# Side-chain swaps in a minibinder for a DUF7674 protein

The starting design was a minibinder of 73 residues with three helices, and modelling could not settle how it sat on its target, a DUF7674 domain-containing protein from Hymenobacteraceae. Every structure here was computed, and every outcome came from comparing predicted interfaces rather than from measurement.

Target sequence: MIQHHEISKELSQEFPDLAPEISLEENKRNLHRQLACFASYTNRFIDAVNLDGARRCFREANKLLQEGDQQVRHALQVSYLYALHLYNGDNSLQWRLLMGPALVRCSQQMTHNMLP

Starting binder: VSPHFMPVLVARMRERVRAAERRAAASGDPVDRRLVRRIRRKFGELQRAHRRGDRRALERLALFMFRLMASIN

Structure prediction before any mutation:
Amino acid sequence: MIQHHEISKELSQEFPDLAPEISLEENKRNLHRQLACFASYTNRFIDAVNLDGARRCFREANKLLQEGDQQVRHALQVSYLYALHLYNGDNSLQWRLLMGPALVRCSQQMTHNMLP
Amino acid sequence: VSPHFMPVLVARMRERVRAAERRAAASGDPVDRRLVRRIRRKFGELQRAHRRGDRRALERLALFMFRLMASIN
């Protein structure tokens, strides 16, 4: 089980070049900001059509979805998945295949906060 | 989001914007003030999308705004 307070360490270990941004004072105590940093990191691979980089990011996102606590899973949906540049008409199926069914399903769910 | 539900969504978003403004004022974090400025700008765009009946734009703007609000301390 990955606890929400462990996310900065988890992402820094998996992606050392992301660690400086996540460790900034403005980000280090805020789970949503940390996952927004991860989304920005992932988007650099998506925008560059770097399949290997994106694959590594989606593998980690799947791990967080499966092994994270409820706060991690919620923040992954809101601050990571919703922020991804997935809707490029020529590549959208490619990204969804690389994400796998669990991440795709999670990315398509409405958050409870947006409905009465 | 159905067209009948859009006014309810806009009203709920207004309340969330006000809550975000209060949280940012209380925190004093300059990042939060920057986020609130973006949120307010996007809310104006959301109101315009609602007035023209653009459901897809309204949903995208609402999701973007919710993402920004989640990042406020």
């Amino acid at each position: 089980m990955i606890q929400h307070h462990e996310i900065s360490k988890e992402l820094s270990q998996e992606f050392p070049d992301l660690a400086p941004e996540i460790s900034l004072e403005e980000n280090k105590r805020n789970l949503h900001r940390q996952l927004a940093c991860f989304a920005s990191y992932t988007n650099r691979f998506i925008d560059a059509v770097n399949l290997d980089g994106a694959r590594r990011c989606f593998r980690e996102a799947n791990k967080l979805l499966q092994e994270g606590d409820q706060q991690v899973r919620h923040a992954l949906q809101v601050s990571y998945l919703y922020a991804l540049h997935l809707y490029n008409g020529d590549n959208s199926l490619q990204w969804r295949l690389l994400m796998g069914p669990a991440l795709v399903r999670c990315s398509q769910q409405m958050t409870h906060n947006m409905l009465p | 989001v159905s067209p009948h539900f859009m006014p309810v969504l806009v009203a709920r978003m207004r309340e969330r914007v006000r809550a975000a403004e209060r949280r940012a004022a209380a925190s004093g974090d300059p990042v939060d003030r920057r986020l609130v400025r973006r949120i307010r700008r996007k809310f104006g765009e959301l109101q315009r999308a609602h007035r023209r009946g653009d459901r897809r734009a309204l949903e995208r703007l609402a999701l973007f705004m919710f993402r920004l609000m989640a990042s406020i301390n």

Each step made one or more swaps in the binder and was compared with the running best, initially the starting design.

## Step 1: D32W

Binder D32, in helix 2, had no assignable partner when it became tryptophan. The variant ranked worse and was dropped. Its placement also remained uncertain, so contacts could not explain the cost of trading a small acid for a large ring.

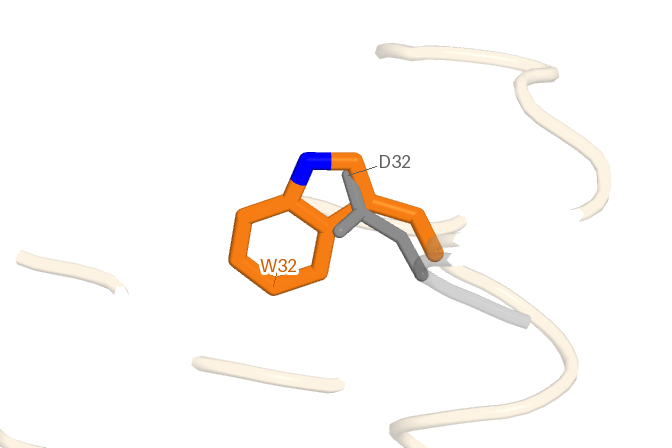
D32W, with the old binder laid onto the new pose, shows the old side chain in gray and the new in orange, with no target residue (otherwise blue) near enough to draw. These views use one predicted model apiece and draw its polar contacts as dashes; the description keeps to bonds found in a majority of the models.

## Step 2: S71N

In helix 3, binder S71, whose contacts were unknown, was swapped for asparagine. The short amide was computed to be unfavorable and was not kept. No reliable binding arrangement emerged to suggest why.

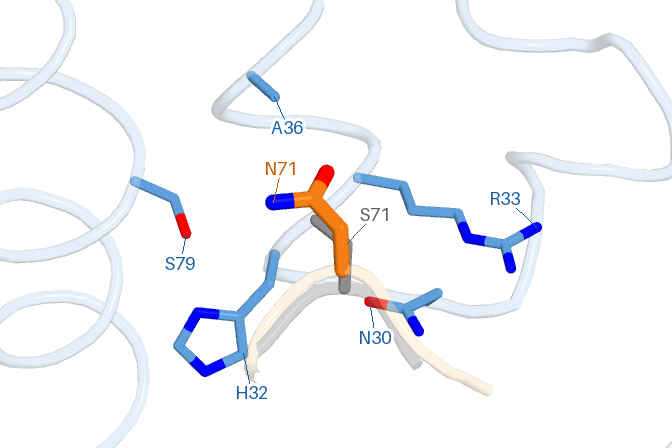
S71N is shown with target N30, H32, R33, A36 and S79.

## Step 3: E59S

Serine replaced binder E59 in helix 3, removing a negative charge with no established partner. The ranking hardly moved, and the starting design stayed. S59 made no consistent contact with the target.

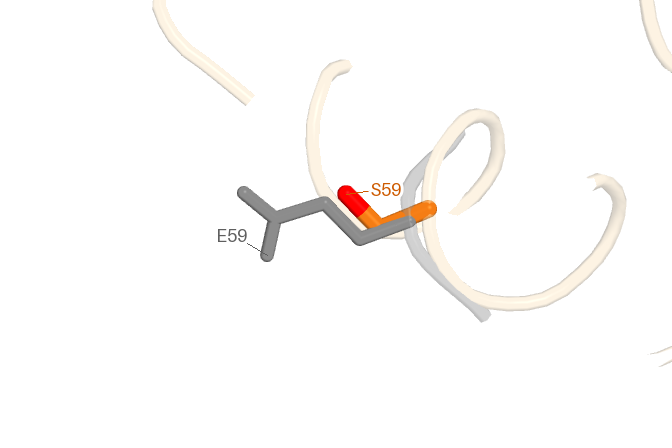
E59S is shown with no target residue close enough to draw.

## Step 4: R12F

Binder R12 in helix 1, also without defined contacts, became phenylalanine. This exchange of charge for an aromatic ring underperformed in silico and was discarded. The binder's position was still too doubtful to support an explanation.

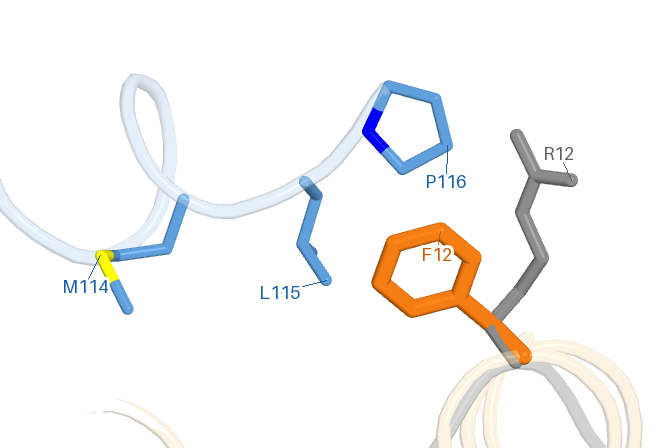
R12F appears beside target M114, L115 and P116.

## Step 5: I72N

Binder I72, in the C-terminal loop, had no known partner when it was changed to the polar asparagine. The swap was expected to hurt, so isoleucine stayed. The complex remained unsettled and the cause unclear.

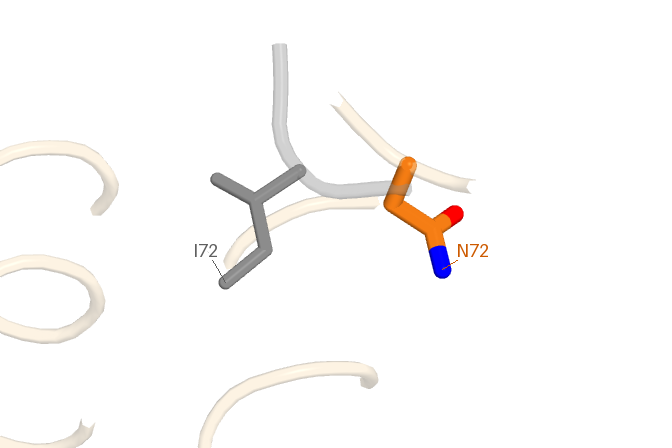
I72N is shown with the old binder laid onto the new pose and no target residue within drawing range.

## Step 6: F5Y

Tyrosine added a hydroxyl to binder F5, a helix 1 residue with undetermined contacts. The effect was computed to be roughly neutral, and the swap was not carried forward. Y5 found no lasting target partner, which may explain the indifference.

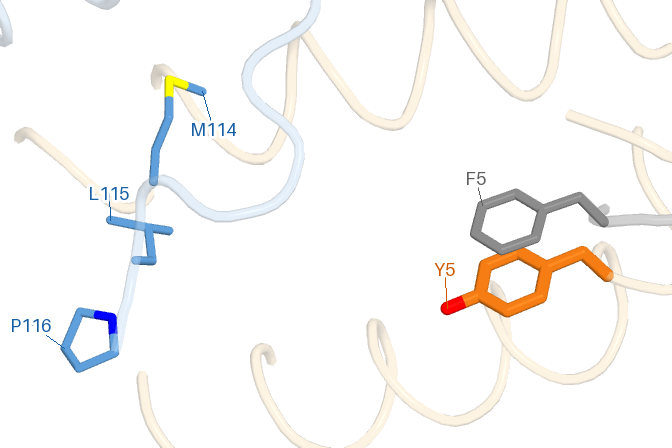
F5Y appears with target M114, L115 and P116.

## Step 7: V31A

Binder V31 in helix 2, its target neighbors undefined, was trimmed to alanine. This was predicted to impair binding, and valine was retained. Lost hydrophobic surface was a possible cause, but there was no dependable pose to check it against.

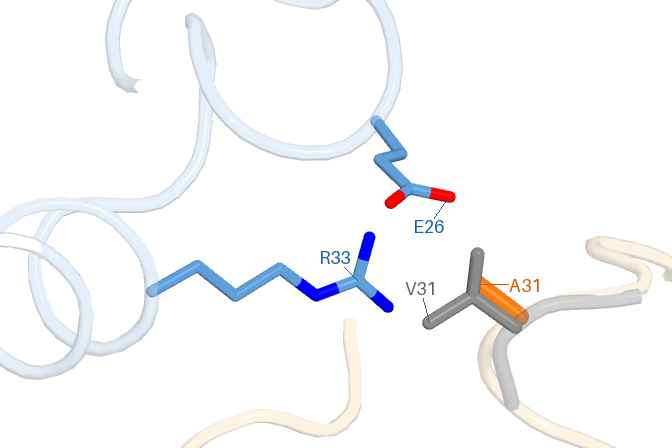
V31A is drawn with target E26 and R33.

## Step 8: S71Q

Binder S71 in helix 3, still without assigned contacts, became glutamine. The variant ranked better and became the running best.

Q71 formed backbone-mediated hydrogen bonds with target N30 and R33 and lay against H32 and R33. Since asparagine had fared worse than serine, an amide alone seemed insufficient; glutamine's extra reach probably mattered.

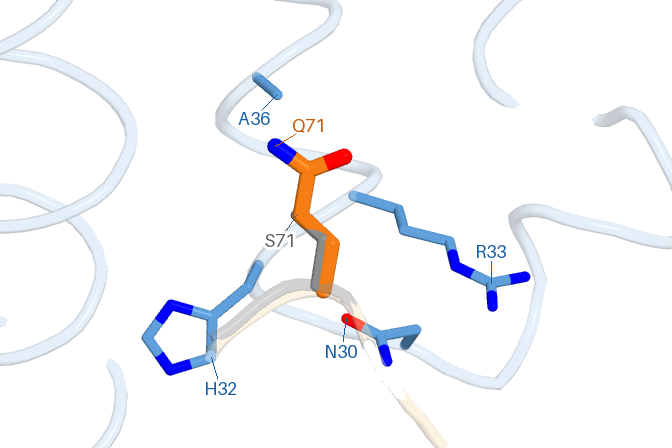
S71Q is shown among target N30, H32, R33 and A36.

## Step 9: E59F/Q71F/I72H

Phenylalanines replaced binder E59, which rested on target L115, and Q71, which engaged target N30, H32 and R33. Histidine replaced binder I72, which grazed target N30. The combination ranked far worse and was dropped.

The binder no longer had a reliable placement. Losing Q71 was a plausible cause, but the three effects could not be separated.

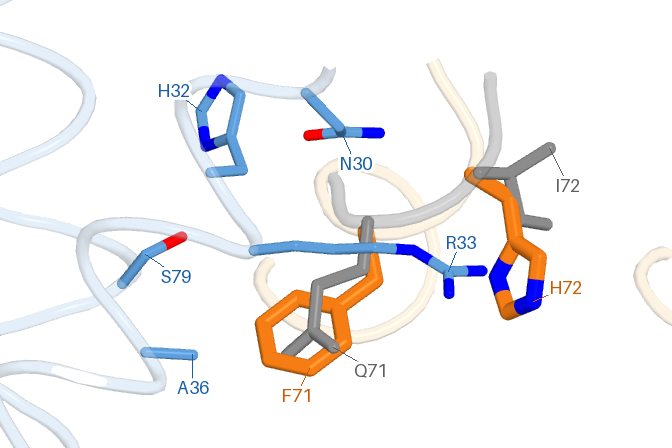
The Q71F/I72H swaps are shown with target N30, H32, R33, A36 and S79.

## Step 10: R67F

Binder R67 in helix 3 lay against target Y82 and A83 before becoming phenylalanine. The swap was predicted to improve binding and joined S71Q in the running best.

F67 kept those neighbors and also reached target A36 and S79. This uncharged patch may have welcomed the ring, or simply the removal of a long, flexible, charged side chain.

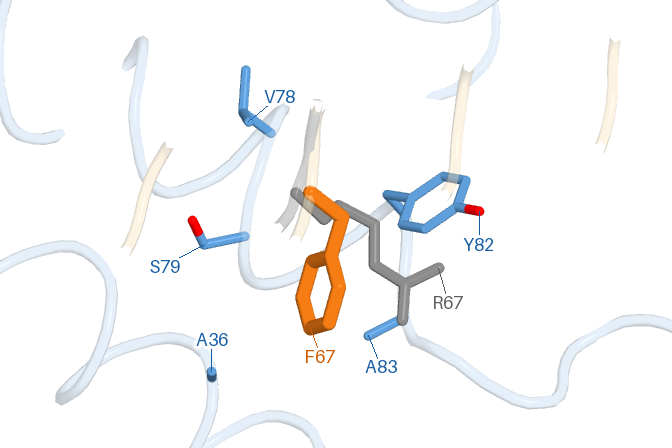
R67F appears with target A36, V78, S79, Y82 and A83.

## Step 11: Q71K

Lysine replaced binder Q71, which hydrogen-bonded with target N30 and R33 and leaned on H32 and R33. The variant underperformed in silico, so glutamine stayed.

K71 made the same contacts, which therefore did not explain the loss. A positive charge beside target R33 may have been repulsive.

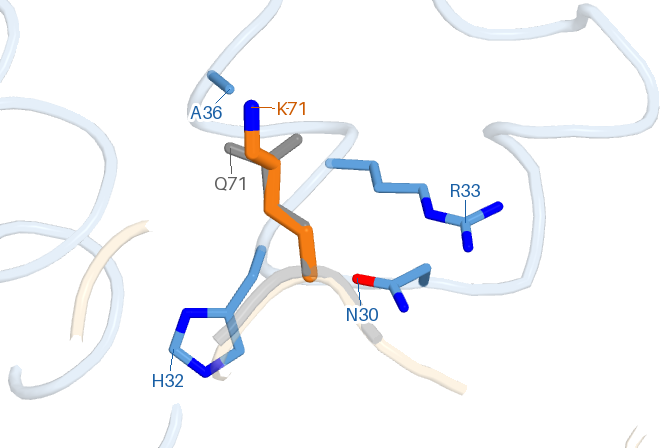
Q71K is drawn with target N30, H32, R33 and A36.

## Step 12: F67T

Binder F67, touching target A36, S79, Y82 and A83, became threonine. The two designs ranked about equally, and F67 was retained.

T67 reached only target Y82 and A83. Elsewhere, binder V8 met target P116 and binder Q71 met target A36, while binder E59 left target L115. The ring appeared dispensable, suggesting that step 10 owed much to removing arginine.

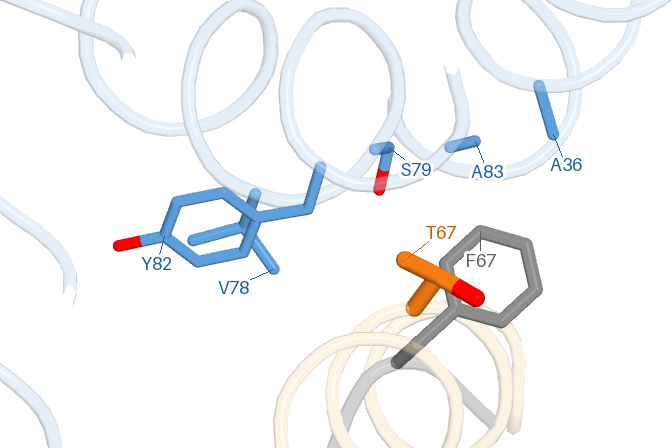
F67T is shown beside target A36, V78, S79, Y82 and A83.

## Step 13: F66L

Binder F66 in helix 3, which rested against target M114, was swapped for leucine. This was computed to be favorable and was carried forward.

L66 touched the same methionine, so no new partner accounted for the gain. A smaller, still hydrophobic side chain may have fitted there more comfortably.

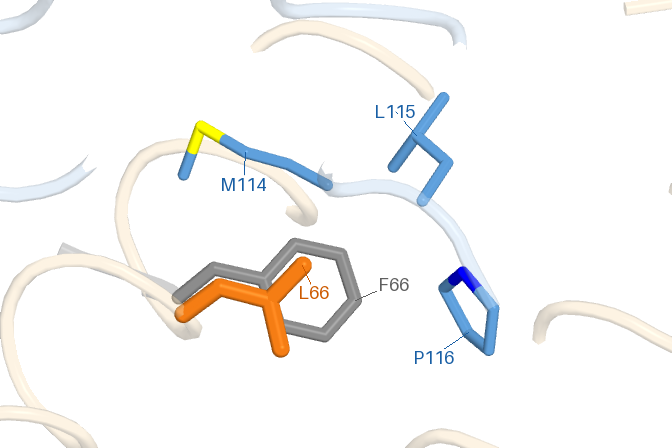
F66L appears with target M114, L115 and P116.

## Step 14: I72Y

Tyrosine replaced binder I72, a loop residue that only brushed target N30 and R33. The swap was expected to hurt greatly and was rejected.

The variant could not be placed reliably. The bulky ring may have disturbed the loop next to binder Q71, although isoleucine's light contacts did not explain so large a loss.

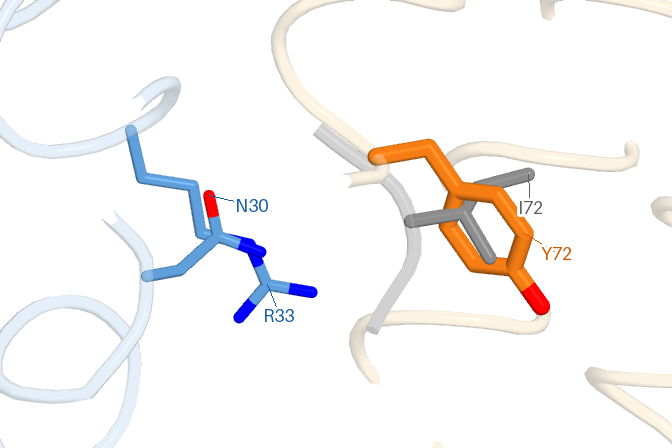
I72Y is shown with target N30 and R33, the variant laid onto the earlier design's pose.

## Step 15: I72Q

The same binder I72, at the fringe of target N30 and R33, became glutamine. This ranked far worse, leaving the running best unchanged.

Again the placement became uncertain. With asparagine, tyrosine and glutamine each unfavorable alone, isoleucine's branched, nonpolar shape may have helped organize the binder's C-terminal end.

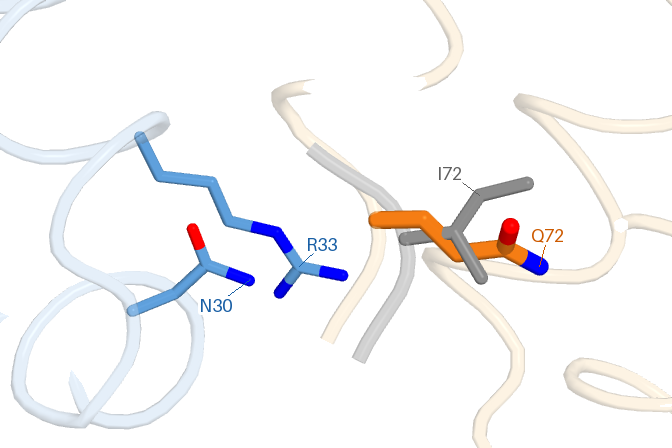
I72Q is overlaid on the earlier design's pose, beside target N30 and R33.

## Step 16: D32E

Binder D32 in helix 2, now forming a salt bridge with target R33, was lengthened to glutamate. The swap was computed to be strongly unfavorable and was dropped.

E32 kept the bridge, and binder N73 gained contact with target N30, so the contacts offered no explanation. The extra methylene may have strained the pairing. Together with D32W, this suggested a preference for a short acid.

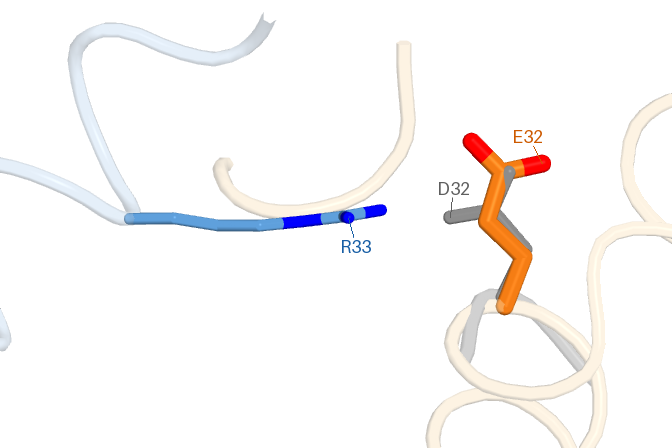
D32E is drawn with target R33.

## Step 17: R60I/L63V/A70T

Three residues of binder helix 3 changed. R60, which skimmed target Y82, became isoleucine; L63, seated against target Y82, M114 and L115, became valine; and A70, against target H32, became threonine. The set was predicted to impair binding severely and was discarded.

I60 had no persistent partner, V63 kept leucine's neighbors, and T70 stayed on target H32 while adding a hydrogen bond to S79. Binder F67 lost target A36. All three new residues were β-branched and may have destabilized the helix, but none could be blamed individually.

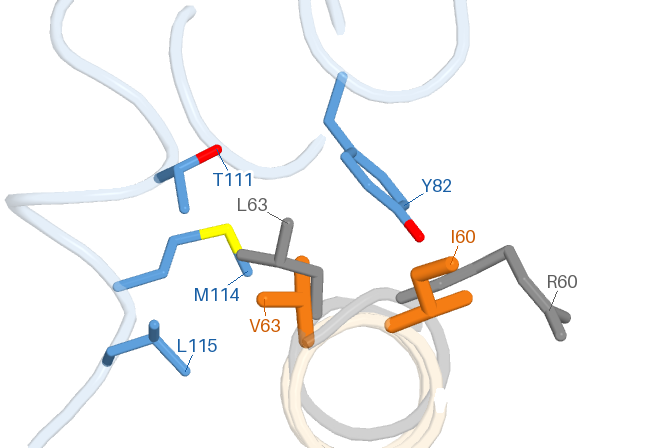
The R60I/L63V swaps appear with target Y82, T111, M114 and L115.

## Step 18: L9V/M13R/F67A

In helix 1, binder L9, touching target P116, became valine, and binder M13, without a regular partner, became arginine. Binder F67, spanning target A36, S79, Y82 and A83, became alanine. The variant outperformed the running best in silico and replaced it.

V9 lay on target L115, R13 grazed target M114 and L115, and A67 lightly met target V78, S79, Y82 and A83. Binder R34 gained a salt bridge with target E26, and binder Q71 reached target A36. Binder F64 traded its packing and backbone hydrogen bond with target Y82 for contact with A83, while binder L63 left target M114. The binder seemed to have reseated itself, with no single swap clearly responsible.

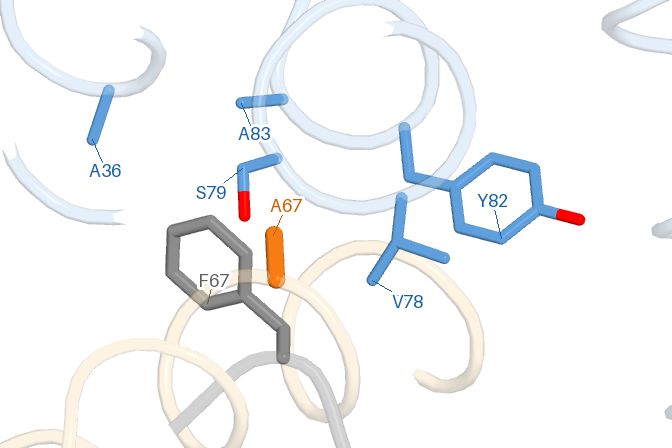
The F67A swap is shown with target A36, V78, S79, Y82 and A83.

## Step 19: A67M

Binder A67, in light contact with target V78, S79, Y82 and A83, was extended to methionine. The variant ranked far worse, and alanine stayed.

M67 pressed on target A83. Binder V9 shifted from target L115 to P116, binder R60 gained a backbone hydrogen bond with target Y82, and binder L63 regained target M114. Binder R34 lost its bridge to target E26, and binder F64 left target A83. The long side chain probably undid much of the preceding reseating.

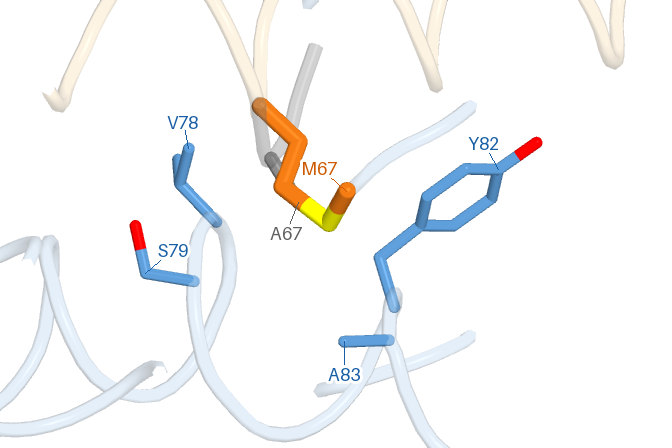
A67M appears with target V78, S79, Y82 and A83.

## The best design and what the target favored

The overall best came from step 18. It carried L9V/M13R/F66L/R67A/S71Q relative to the start, ranked far better than that design, and had a confidently predicted interface.

Final binder: VSPHFMPVVVARRRERVRAAERRAAASGDPVDRRLVRRIRRKFGELQRAHRRGDRRALERLALFMLALMAQIN

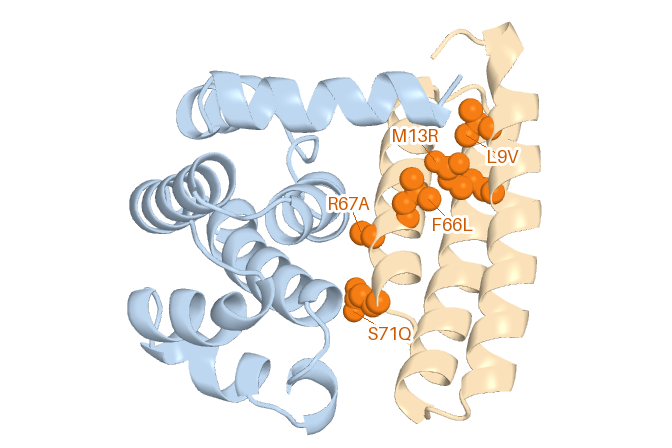
The whole final complex is shown with the target in pale blue, the binder in pale orange and the side chains that differ from the start as orange spheres.

Around target E26, N30 and R33, the predictions favored complementary charges and hydrogen bonds. Binder D29 and D32 formed salt bridges with target R33, binder R34 paired with target E26, and binder V31 lay against both target residues. Binder Q71 and N73 hydrogen-bonded with target N30. Aspartate at binder position 32 and glutamine at 71 ranked above the alternatives tried.

On the more hydrophobic surface, the predictions favored nonpolar packing from helix 3: binder L63 on target Y82, F64 on target A83, and leucine rather than phenylalanine at 66, against target Y82 and M114. Around these, binder V1, V9 and E59 met target L115, binder R60 met target Y87, and binder A70 met target H32.

At binder position 67, alanine served in the best design, and threonine and phenylalanine were comparable earlier; the long, flexible arginine and methionine were the ones to avoid. The predictions also favored keeping V31 and I72, and avoiding lysine at 71, larger residues at 32, and the combined β-branched swaps in helix 3.